# Antibody edits against a heavy-metal-associated domain

The site posed a mixed chemical problem: a largely helical surface where acidic and basic side chains lay among small alanines, serines and valines. A binder had to cover the nonpolar patches while compensating the polar groups for the water it displaced. The target was a heavy-metal-associated domain-containing protein from Betaproteobacteria, and the binder was an antibody Fv.

Target sequence: MYQFNVEGMTCDHCAASITRSVQSVDPKAAVAVDIPSEQVRVETARSLADIEAAIVEAGYTVNSRHD

Starting design: VH: EVQLVQSGAEVKKPGESLKISCKGSGYKFEYSRIGWVRQMPGKGLEWMGMIQVRYSEIYYSEKFKVQVTISADKSISTAYLQWSSLKASDTAMYYCARIILGGPNKTLYWGQGTLVTVSS VL: DIVMTQTPLSLSVTPGQPASISCRSSQSLLDDYGFQLLHWYLQKPGQSPQLLIYEASYRASGVPDRFSGSGSGTDFTLKISRVEAEDVGVYYCMQSLEFSLTFGQGTKVEIK

Predicted complex (target, then binder):
């Protein structure tokens, strides 16, 4: 549902770290992280702003958002 | 750049109230967790609690949960630590910090500290 | 509360020599996602604490590679391969597994 361009995903743990933070907001969220393209996709019932906040709270910079 | 700027040093008497502040800039303050840490003179760091600003959710350490109030005002990007009645034992340095608990861009941004002196 | 115990509490080091600091927790710091929620901070004299190592072994941005962290579960170690004058201060471990975060007692590092 939502797609984010996310800066700073330079480690093997980035997908798990982002997933943990997003799922602390919505335990049912499906999170797909593509490190080479700097994209994070999230299927969720929560608002775009809630998910963006979770990504930023995990220590990443959100450059843009789609949909 | 991310900055946390705390209010200035305080000299107070026992029984007085106090509210100290921590103003964030360089990021969207709503998307942060702001913690408070006490450091008594010559002692180590003690976690007091934190606020998740977006949801106004507050998590106190057991030692502090009846002694202080943590709050925030999103409209002015400011978190607060407040005492209703100070004691001499509250004399300490108080730090605020933006808490980041995972991932590769981890910088814990500490404020400069607020020295609180409580004496007769 | 999770108790964090550091050893030694004080260290006096000749410049250029290695230093090692241990941190032990009263319970495992491994979370459900596989992270070791143990972090190391340095408080230089007169300054706010600064992050050195997060999640046991990852260096924070701008931290020299002479700093390294290791360990898992309840036993963690910070190593400085060659201590420099700028490394003087108090080192703290901190756990973030529980919302009631806790710090070790601190290890004061001085130059001989």
């Amino acid at each position: 549902m939502y797609q984010f361009n996310v800066e700073g995903m330079t480690c093997d743990h980035c997908a798990a770290s982002i997933t943990r933070s997003v799922q602390s907001v919505d335990p049912k969220a499906a999170v797909a992280v593509d490190i080479p393209s700097e994209q994070v996709r999230v299927e969720t019932a929560r608002s775009l702003a809630d998910i963006e906040a979770a990504i930023v709270e995990a220590g990443y910079t959100v450059n843009s958002r789609h949909d | 750049e991310v900055q946390l700027v705390q209010s200035g040093a305080e000299v107070k008497k026992p029984g007085e109230s106090l509210k100290i502040s921590c103003k964030g800039s360089g990021y969207k303050f709503e998307y942060s967790r702001i913690g408070w840490v006490r450091q008594m003179p010559g002692k180590g760091l003690e976690w007091m609690g934190m606020i998740q600003v977006r949801y106004s959710e507050i998590y106190y350490s057991e030692k502090f949960k009846v002694q202080v109030t943590i709050s925030a005002d999103k409209s002015i990007s400011t978190a607060y630590l407040q005492w209703s009645s100070l004691k001499a034992s509250d004399t300490a340095m108080y730090y605020c910090a933006r808490i980041i608990l995972g991932g590769p861009n981890k910088t814990l941004y500490w404020g400069q500290g607020t020295l609180v002196t409580v004496s007769s | 509360d999770i108790v964090m115990t550091q050893t030694p509490l004080s260290l006096s080091v000749t410049p250029g020599q290695p230093a090692s600091i241990s941190c032990r927790s009263s319970q495992s710091l491994l979370d459900d996602y596989g992270f070791q929620l143990l972090h190391w901070y340095l408080q230089k004299p007169g300054q706010s604490p600064q992050l050195l190592i997060y999640e046991a072994s990852y260096r924070a941005s701008g931290v020299p590679d002479r700093f390294s962290g290791s360990g898992s579960g309840t036993d963690f170690t910070l190593k400085i391969s060659r201590v420099e004058a700028e490394d003087v201060g108090v080192y703290y471990c901190m756990q973030s597994l529980e919302f009631s975060l806790t710090f070790g007692q601190g290890t004061k590092v001085e130059i001989k």

All structures and binding outcomes were computational estimates, and none was measured. HC and LC mark residues of the antibody's heavy and light chains, numbered sequentially along each, and unprefixed residues belong to the target. Each variant was compared with the baseline, the best design up to that point.

## 1. HC Q52R, HC N105Q, LC F35S

Together, HC Q52R, HC N105Q and LC F35S were predicted to boost binding. In CDR-H2, HC Q52 had hydrogen-bonded to E57. The longer, positive arginine lay against E57, formed a salt bridge with it and hydrogen-bonded to S24. In CDR-L1, LC S35 traded the phenylalanine's packing on H13, A16 and R20 for a hydrogen bond to R20. In CDR-H3, HC Q105 only grazed T10, where asparagine had no lasting contact, and HC L101 lost its backbone hydrogen bond to R20.

The new charge pair plausibly helped, though no edit could be credited alone. All three were carried forward.

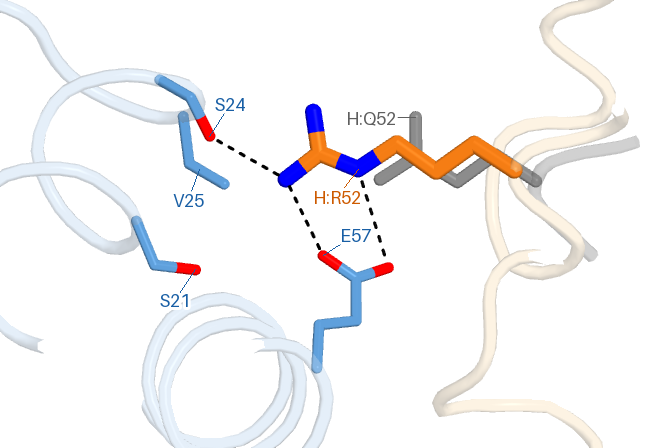
HC Q52R is shown with the old side chain gray, the new one orange, and target residues S21, S24, V25 and E57 blue. In every panel, a dashed line is a polar contact in that particular model; a bond that most other predictions lack is treated as absent in the text.

## 2. LC E55Y

LC E55Y, in CDR-L2, left predicted binding about the same. Tyrosine still rested against H13, but hydrogen-bonded to S17 where glutamate had bonded to H13. LC S35 meanwhile switched its hydrogen bond from R20 to H13. The exchanges appeared to balance, and the baseline kept its glutamate.

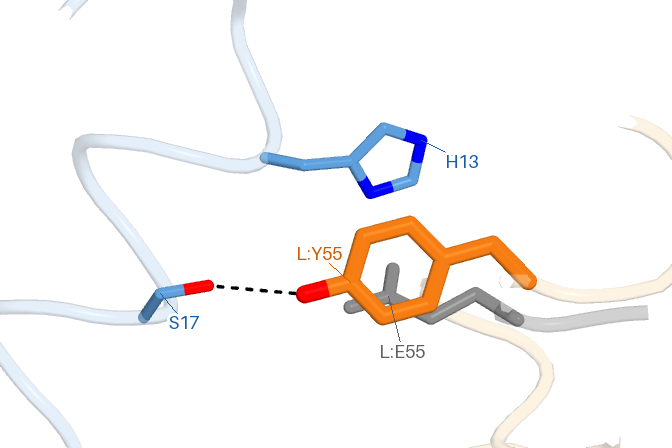
LC E55Y is shown beside target H13 and S17.

## 3. HC R54Y

Predicted binding was stronger with HC R54Y, in CDR-H2. Arginine had touched A49 and formed a salt bridge with D50. Tyrosine hydrogen-bonded to D50 and packed against D50 and A53. Its neighbour HC Y55 exchanged a hydrogen bond to D50 for bonds to the backbone of D50 and A54, and LC F99 settled onto S24. HC Y31 lost contact with E52, as did HC I100 with G59.

A ring that covered the helix while still offering D50 a polar partner seemed to suit this spot better than a flexible cation. The edit joined the baseline.

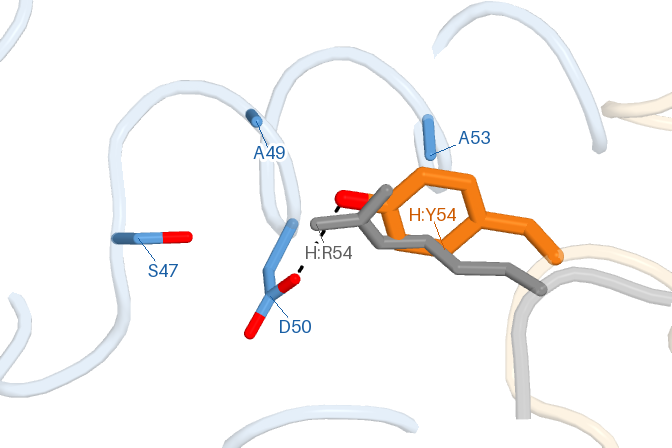
HC R54Y is shown with target S47, A49, D50 and A53.

## 4. HC Y55L, LC E55L, LC Y58S

The combination of HC Y55L, LC E55L and LC Y58S was predicted to be very harmful. HC Y55 had packed against V25 as well as bonding to the target backbone, whereas leucine, lacking a hydroxyl, only brushed V25, R46 and D50. LC L55 touched H13 without the glutamate's hydrogen bond, and LC S58 lost the tyrosine's packing on H13. Two patches were disturbed at once, so the cost could not be apportioned. The edits were dropped.

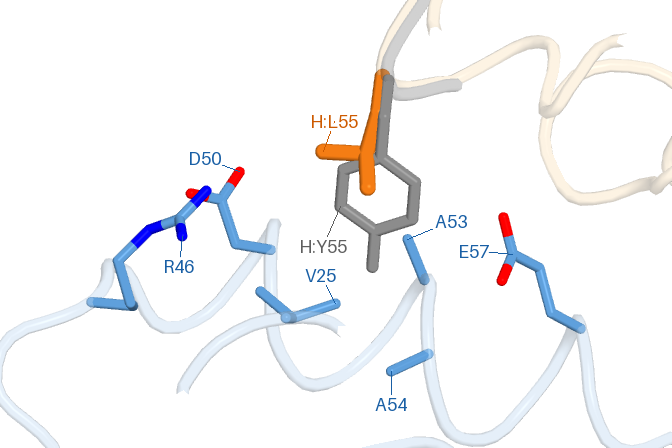
HC Y55L is shown near target V25, R46, D50 and A54.

## 5. HC Y54R, HC Y55K, LC Y33F

With HC Y54R, HC Y55K and LC Y33F, predicted binding was far weaker. HC R54 regained its contact with A49 and salt bridge with D50, but HC K55 scarcely reached D50 and replaced none of the tyrosine's interactions. LC Y33 had covered A16, T19 and R20 and hydrogen-bonded to Q23, while phenylalanine kept only T19. Any of the three lost tyrosines could have mattered, and the baseline retained them.

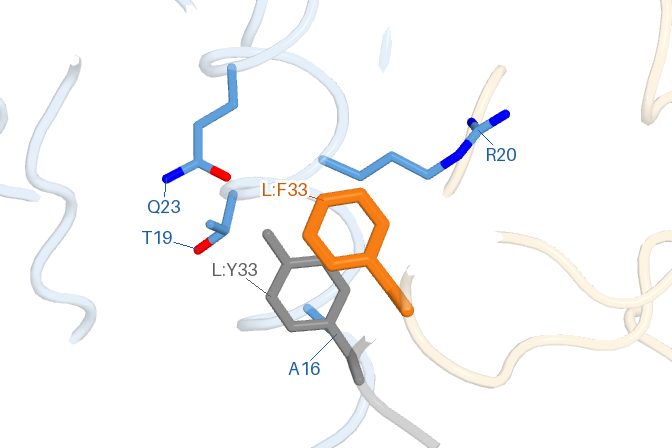
LC Y33F is shown against target A16, T19, R20 and Q23.

## 6. HC Y55R, HC G102K, LC D31Y

HC Y55R, HC G102K and LC D31Y were predicted to diminish binding sharply. HC R55 made only glancing contact with D50, the pose shifted, and HC Y54 let go of D50. HC K102 kept the glycine's backbone bond to A58, packed against G59 and Y60, and bonded to the G59 backbone. LC Y31 replaced a salt bridge to R20 with packing on A16, T19 and R20 and hydrogen bonds to Q23 and the R20 backbone. These additions apparently did not repay the losses, and none was kept.

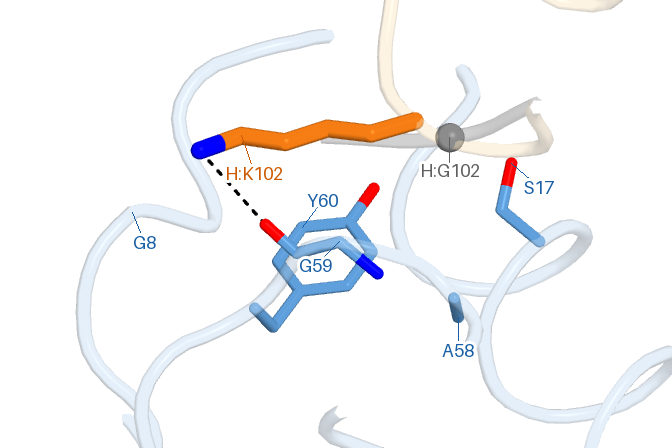
HC G102K is shown with target G8, S17, A58, G59 and Y60.

## 7. HC Y55V

On its own, HC Y55V made predicted binding much weaker. Valine hardly met D50 and lost both the V25 packing and the backbone hydrogen bonds. HC Y54 also came off D50, and LC Y58 off H13. This spread suggested that HC Y55 helped seat other parts of the interface, which a short, branched side chain could not do. The baseline stood.

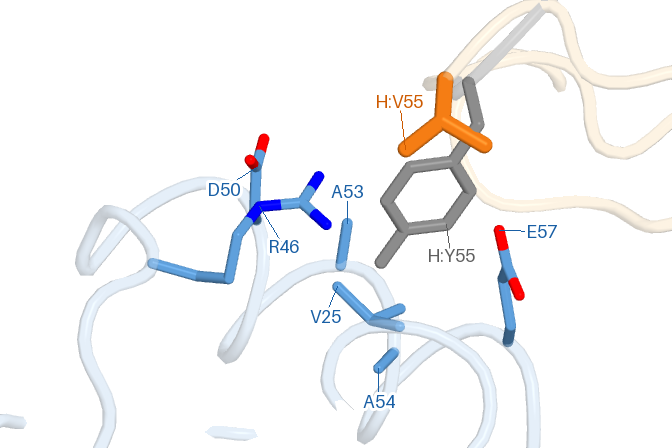
HC Y55V is shown near target V25, D50, A53 and A54.

## 8. HC Y54R, LC D31Y, LC Y58Q

The set HC Y54R, LC D31Y and LC Y58Q was predicted to be harmful. HC R54 paired with D50 and touched A49 and A53. LC Y31 lay against R20 without the aspartate's charge, LC Q58 lost H13, and LC Y33 lost T19 and Q23. New contacts from HC Y31 to E52 and HC P104 to Y60 seemingly fell short of compensating. The result agreed with variant 3 without isolating any edit, and the set was discarded.

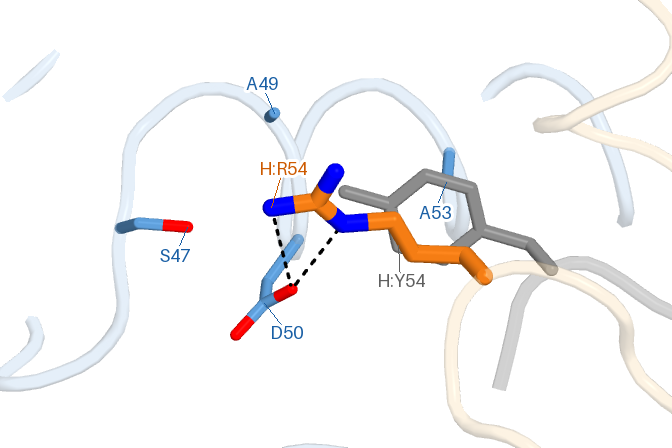
HC Y54R is shown beside target S47, A49, D50 and A53.

## 9. HC Y55W

HC Y55W was predicted to diminish binding. Tryptophan packed against V25 and D50 but made neither backbone hydrogen bond. The packing of HC R52 on E57 and LC F99 on S24 also disappeared. The penalty was smaller than for valine, suggesting that an aromatic ring did part of the job and that tyrosine's shape and hydroxyl did the rest. Tyrosine stayed.

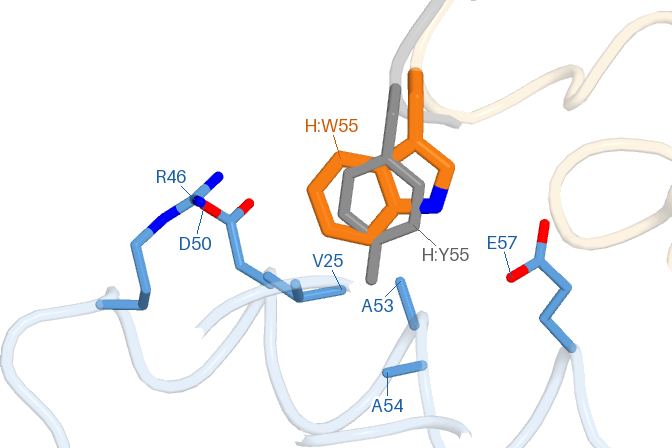
HC Y55W is shown with target V25, D50, A54 and E57.

## 10. HC Y55K

Predicted binding fell steeply with HC Y55K alone. Lysine gained a salt bridge to D50, but gave up the tyrosine's contacts and brought its positive charge near R46. The pose moved, and although HC K28 paired with E52, the backbone bonds from HC G102 to A58 and HC G103 to Y60 broke. Matching the charge of D50 appeared a poor substitute for the tyrosine's fit, and the edit was dropped.

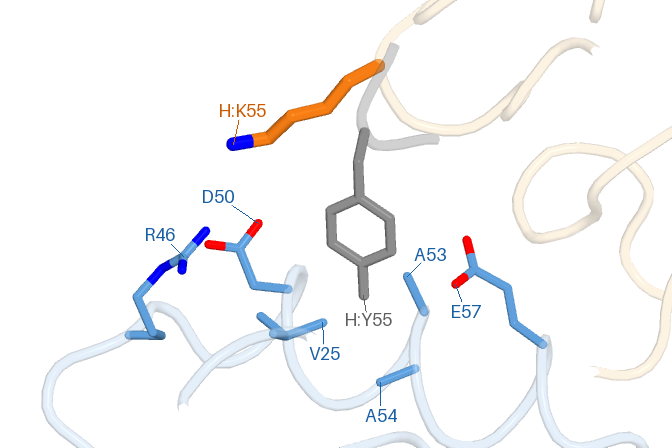
HC Y55K is shown near target V25, R46 and D50.

## 11. HC R33K

HC R33K, in CDR-H1, was predicted to be harmless but brought no clear gain. Lysine stayed against E57 without the arginine's salt bridge. That bridge therefore seemed dispensable, perhaps because HC R52 also paired with E57. The baseline kept arginine.

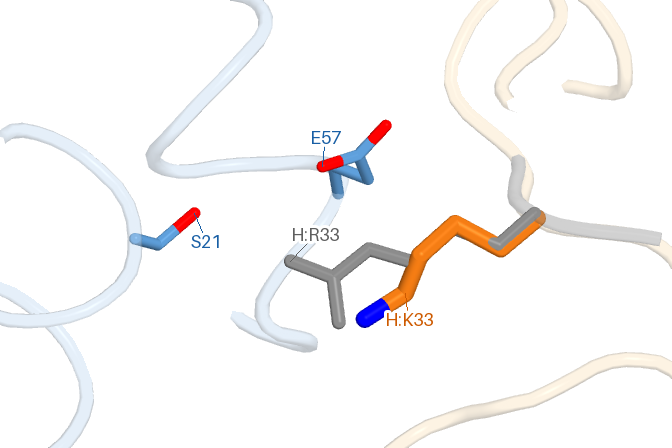
HC R33K is shown beside target S21 and E57.

## 12. HC Y55K, LC Y33F, LC S35F

Combining HC Y55K, LC Y33F and LC S35F gave far weaker predicted binding. HC K55 again paired with D50 close to R46, and HC R52 also approached that like charge while losing S24. LC F33 covered A15, A16 and T19 but lost R20 and Q23. LC F35 packed against D12, H13 and A16, where serine had only skimmed the target. The lysine alone had been very costly, so the effect of the LC edits remained unclear. None was adopted.

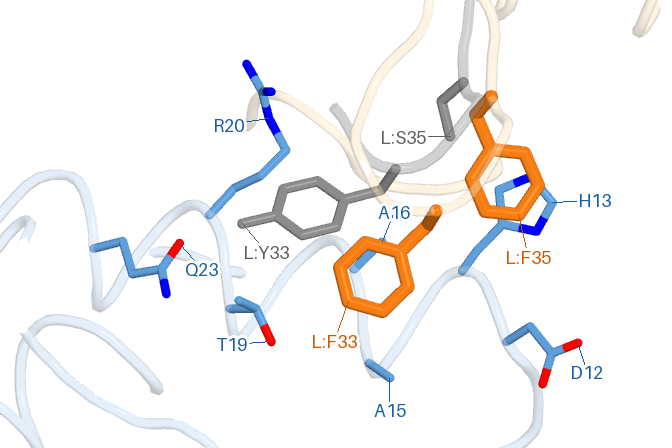
LC Y33F and LC S35F are shown with target D12, H13, A15, A16, T19, R20 and Q23.

## 13. HC R33Y, HC Y55N, LC L37D

HC R33Y, HC Y55N and LC L37D were together predicted to be severely harmful. HC Y33 touched E57 without a salt bridge. HC N55 had no stable contact, nor did LC D37, which replaced a leucine resting on R20. The pose shifted and the CDR-H3 backbone bonds were lost. Placing an acid near R20 had not produced a charge pair, possibly for lack of suitable geometry. The baseline was unchanged.

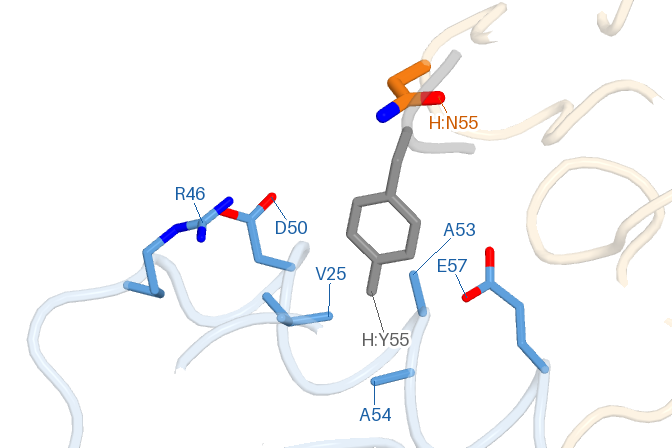
HC Y55N is shown near target V25, R46, D50 and A54.

## 14. HC Y55D, LC Y33D, LC S35F

Predicted binding was much weaker with HC Y55D, LC Y33D and LC S35F. The antibody could not be placed reliably, so no new contacts could explain the result. Both replaced tyrosines had combined packing with hydrogen bonding, which short, charged aspartates were unlikely to reproduce. The edits were set aside.

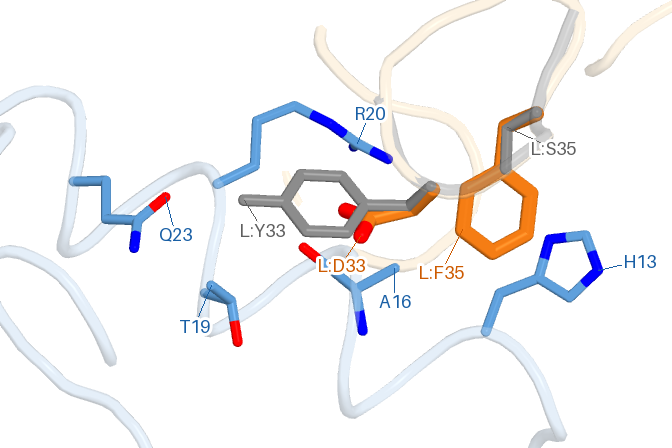
LC Y33D and LC S35F are shown near target H13, A16, T19, R20 and Q23, with the variant laid onto the baseline's pose.

## 15. HC R52T, HC G103I, LC Y58N

HC R52T, HC G103I and LC Y58N were predicted to diminish binding greatly. In the baseline, HC R52 engaged S24 and E57, the HC G103 backbone bonded to Y60, and LC Y58 lay on H13. The variant's pose was too uncertain to interpret. Lost charge, crowding at the glycine and lost aromatic packing were all possible causes, and no edit was carried forward.

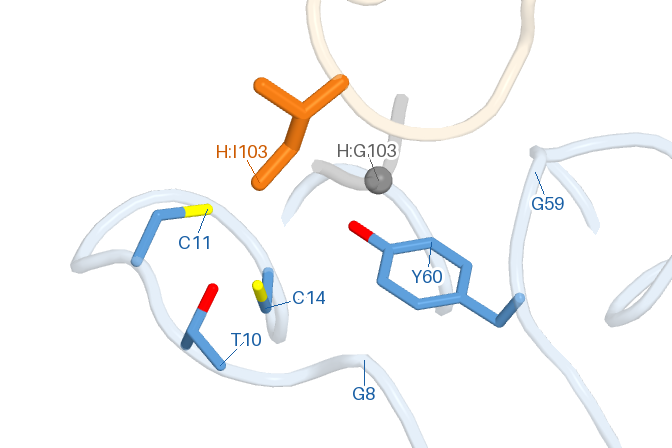
HC G103I is shown near target G8, T10, C11, C14, G59 and Y60, with the variant superposed on the baseline's pose.

## 16. HC R33N

HC R33N weakened predicted binding. Asparagine still touched E57 but formed no salt bridge. HC R52 lost its packing on E57 and HC P104 left G8, although HC G103 gained a backbone bond to A58. Since lysine had been tolerated without the bridge, side-chain length or positive charge probably mattered more than that specific pairing. Arginine was retained.

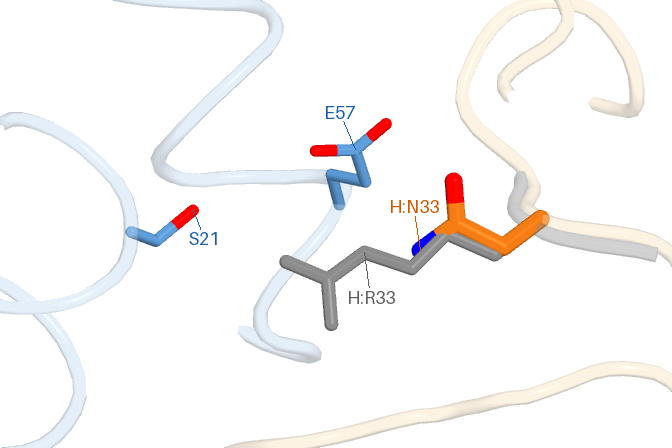
HC R33N is shown with target S21 and E57.

## The final design and what the predictions favored

Variant 3 was the best overall, carrying HC Q52R, HC R54Y, HC N105Q and LC F35S. Its predicted binding was far stronger than that of the starting design, and its interface was modelled with confidence.

Final design: VH: EVQLVQSGAEVKKPGESLKISCKGSGYKFEYSRIGWVRQMPGKGLEWMGMIRVYYSEIYYSEKFKVQVTISADKSISTAYLQWSSLKASDTAMYYCARIILGGPQKTLYWGQGTLVTVSS VL: DIVMTQTPLSLSVTPGQPASISCRSSQSLLDDYGSQLLHWYLQKPGQSPQLLIYEASYRASGVPDRFSGSGSGTDFTLKISRVEAEDVGVYYCMQSLEFSLTFGQGTKVEIK

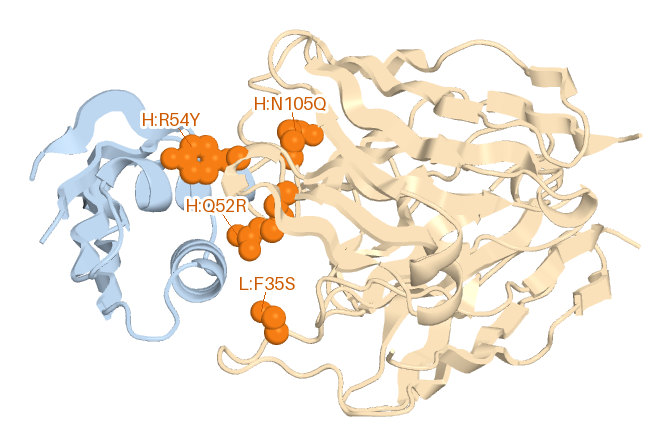
The final complex is shown with the target pale blue, the binder pale orange, and side chains that differ from the start as orange spheres.

The predictions favored two tyrosines in CDR-H2: HC Y54 against D50 and A53, and HC Y55 on V25 with hydrogen bonds to the backbone of D50 and A54. Near E57 they favored long, positive side chains, with HC R33 or HC K33 beside HC R52, though the last was never tested alone.

The favored design also held A58 and Y60 through the backbones of HC G102 and HC G103. It surrounded R20 with acidic LC D31, aromatic LC Y33 and nonpolar LC L37, and covered H13 with LC Y58. Support for these came only from contacts and combined edits, while LC E55 tolerated tyrosine.

The clearest thing to avoid was replacing HC Y55, since every variant lacking it had weaker predicted binding. Shortening HC R33 to asparagine was also disfavored. Around D50, the predictions preferred rings that both packed and hydrogen-bonded over cations that offered a salt bridge.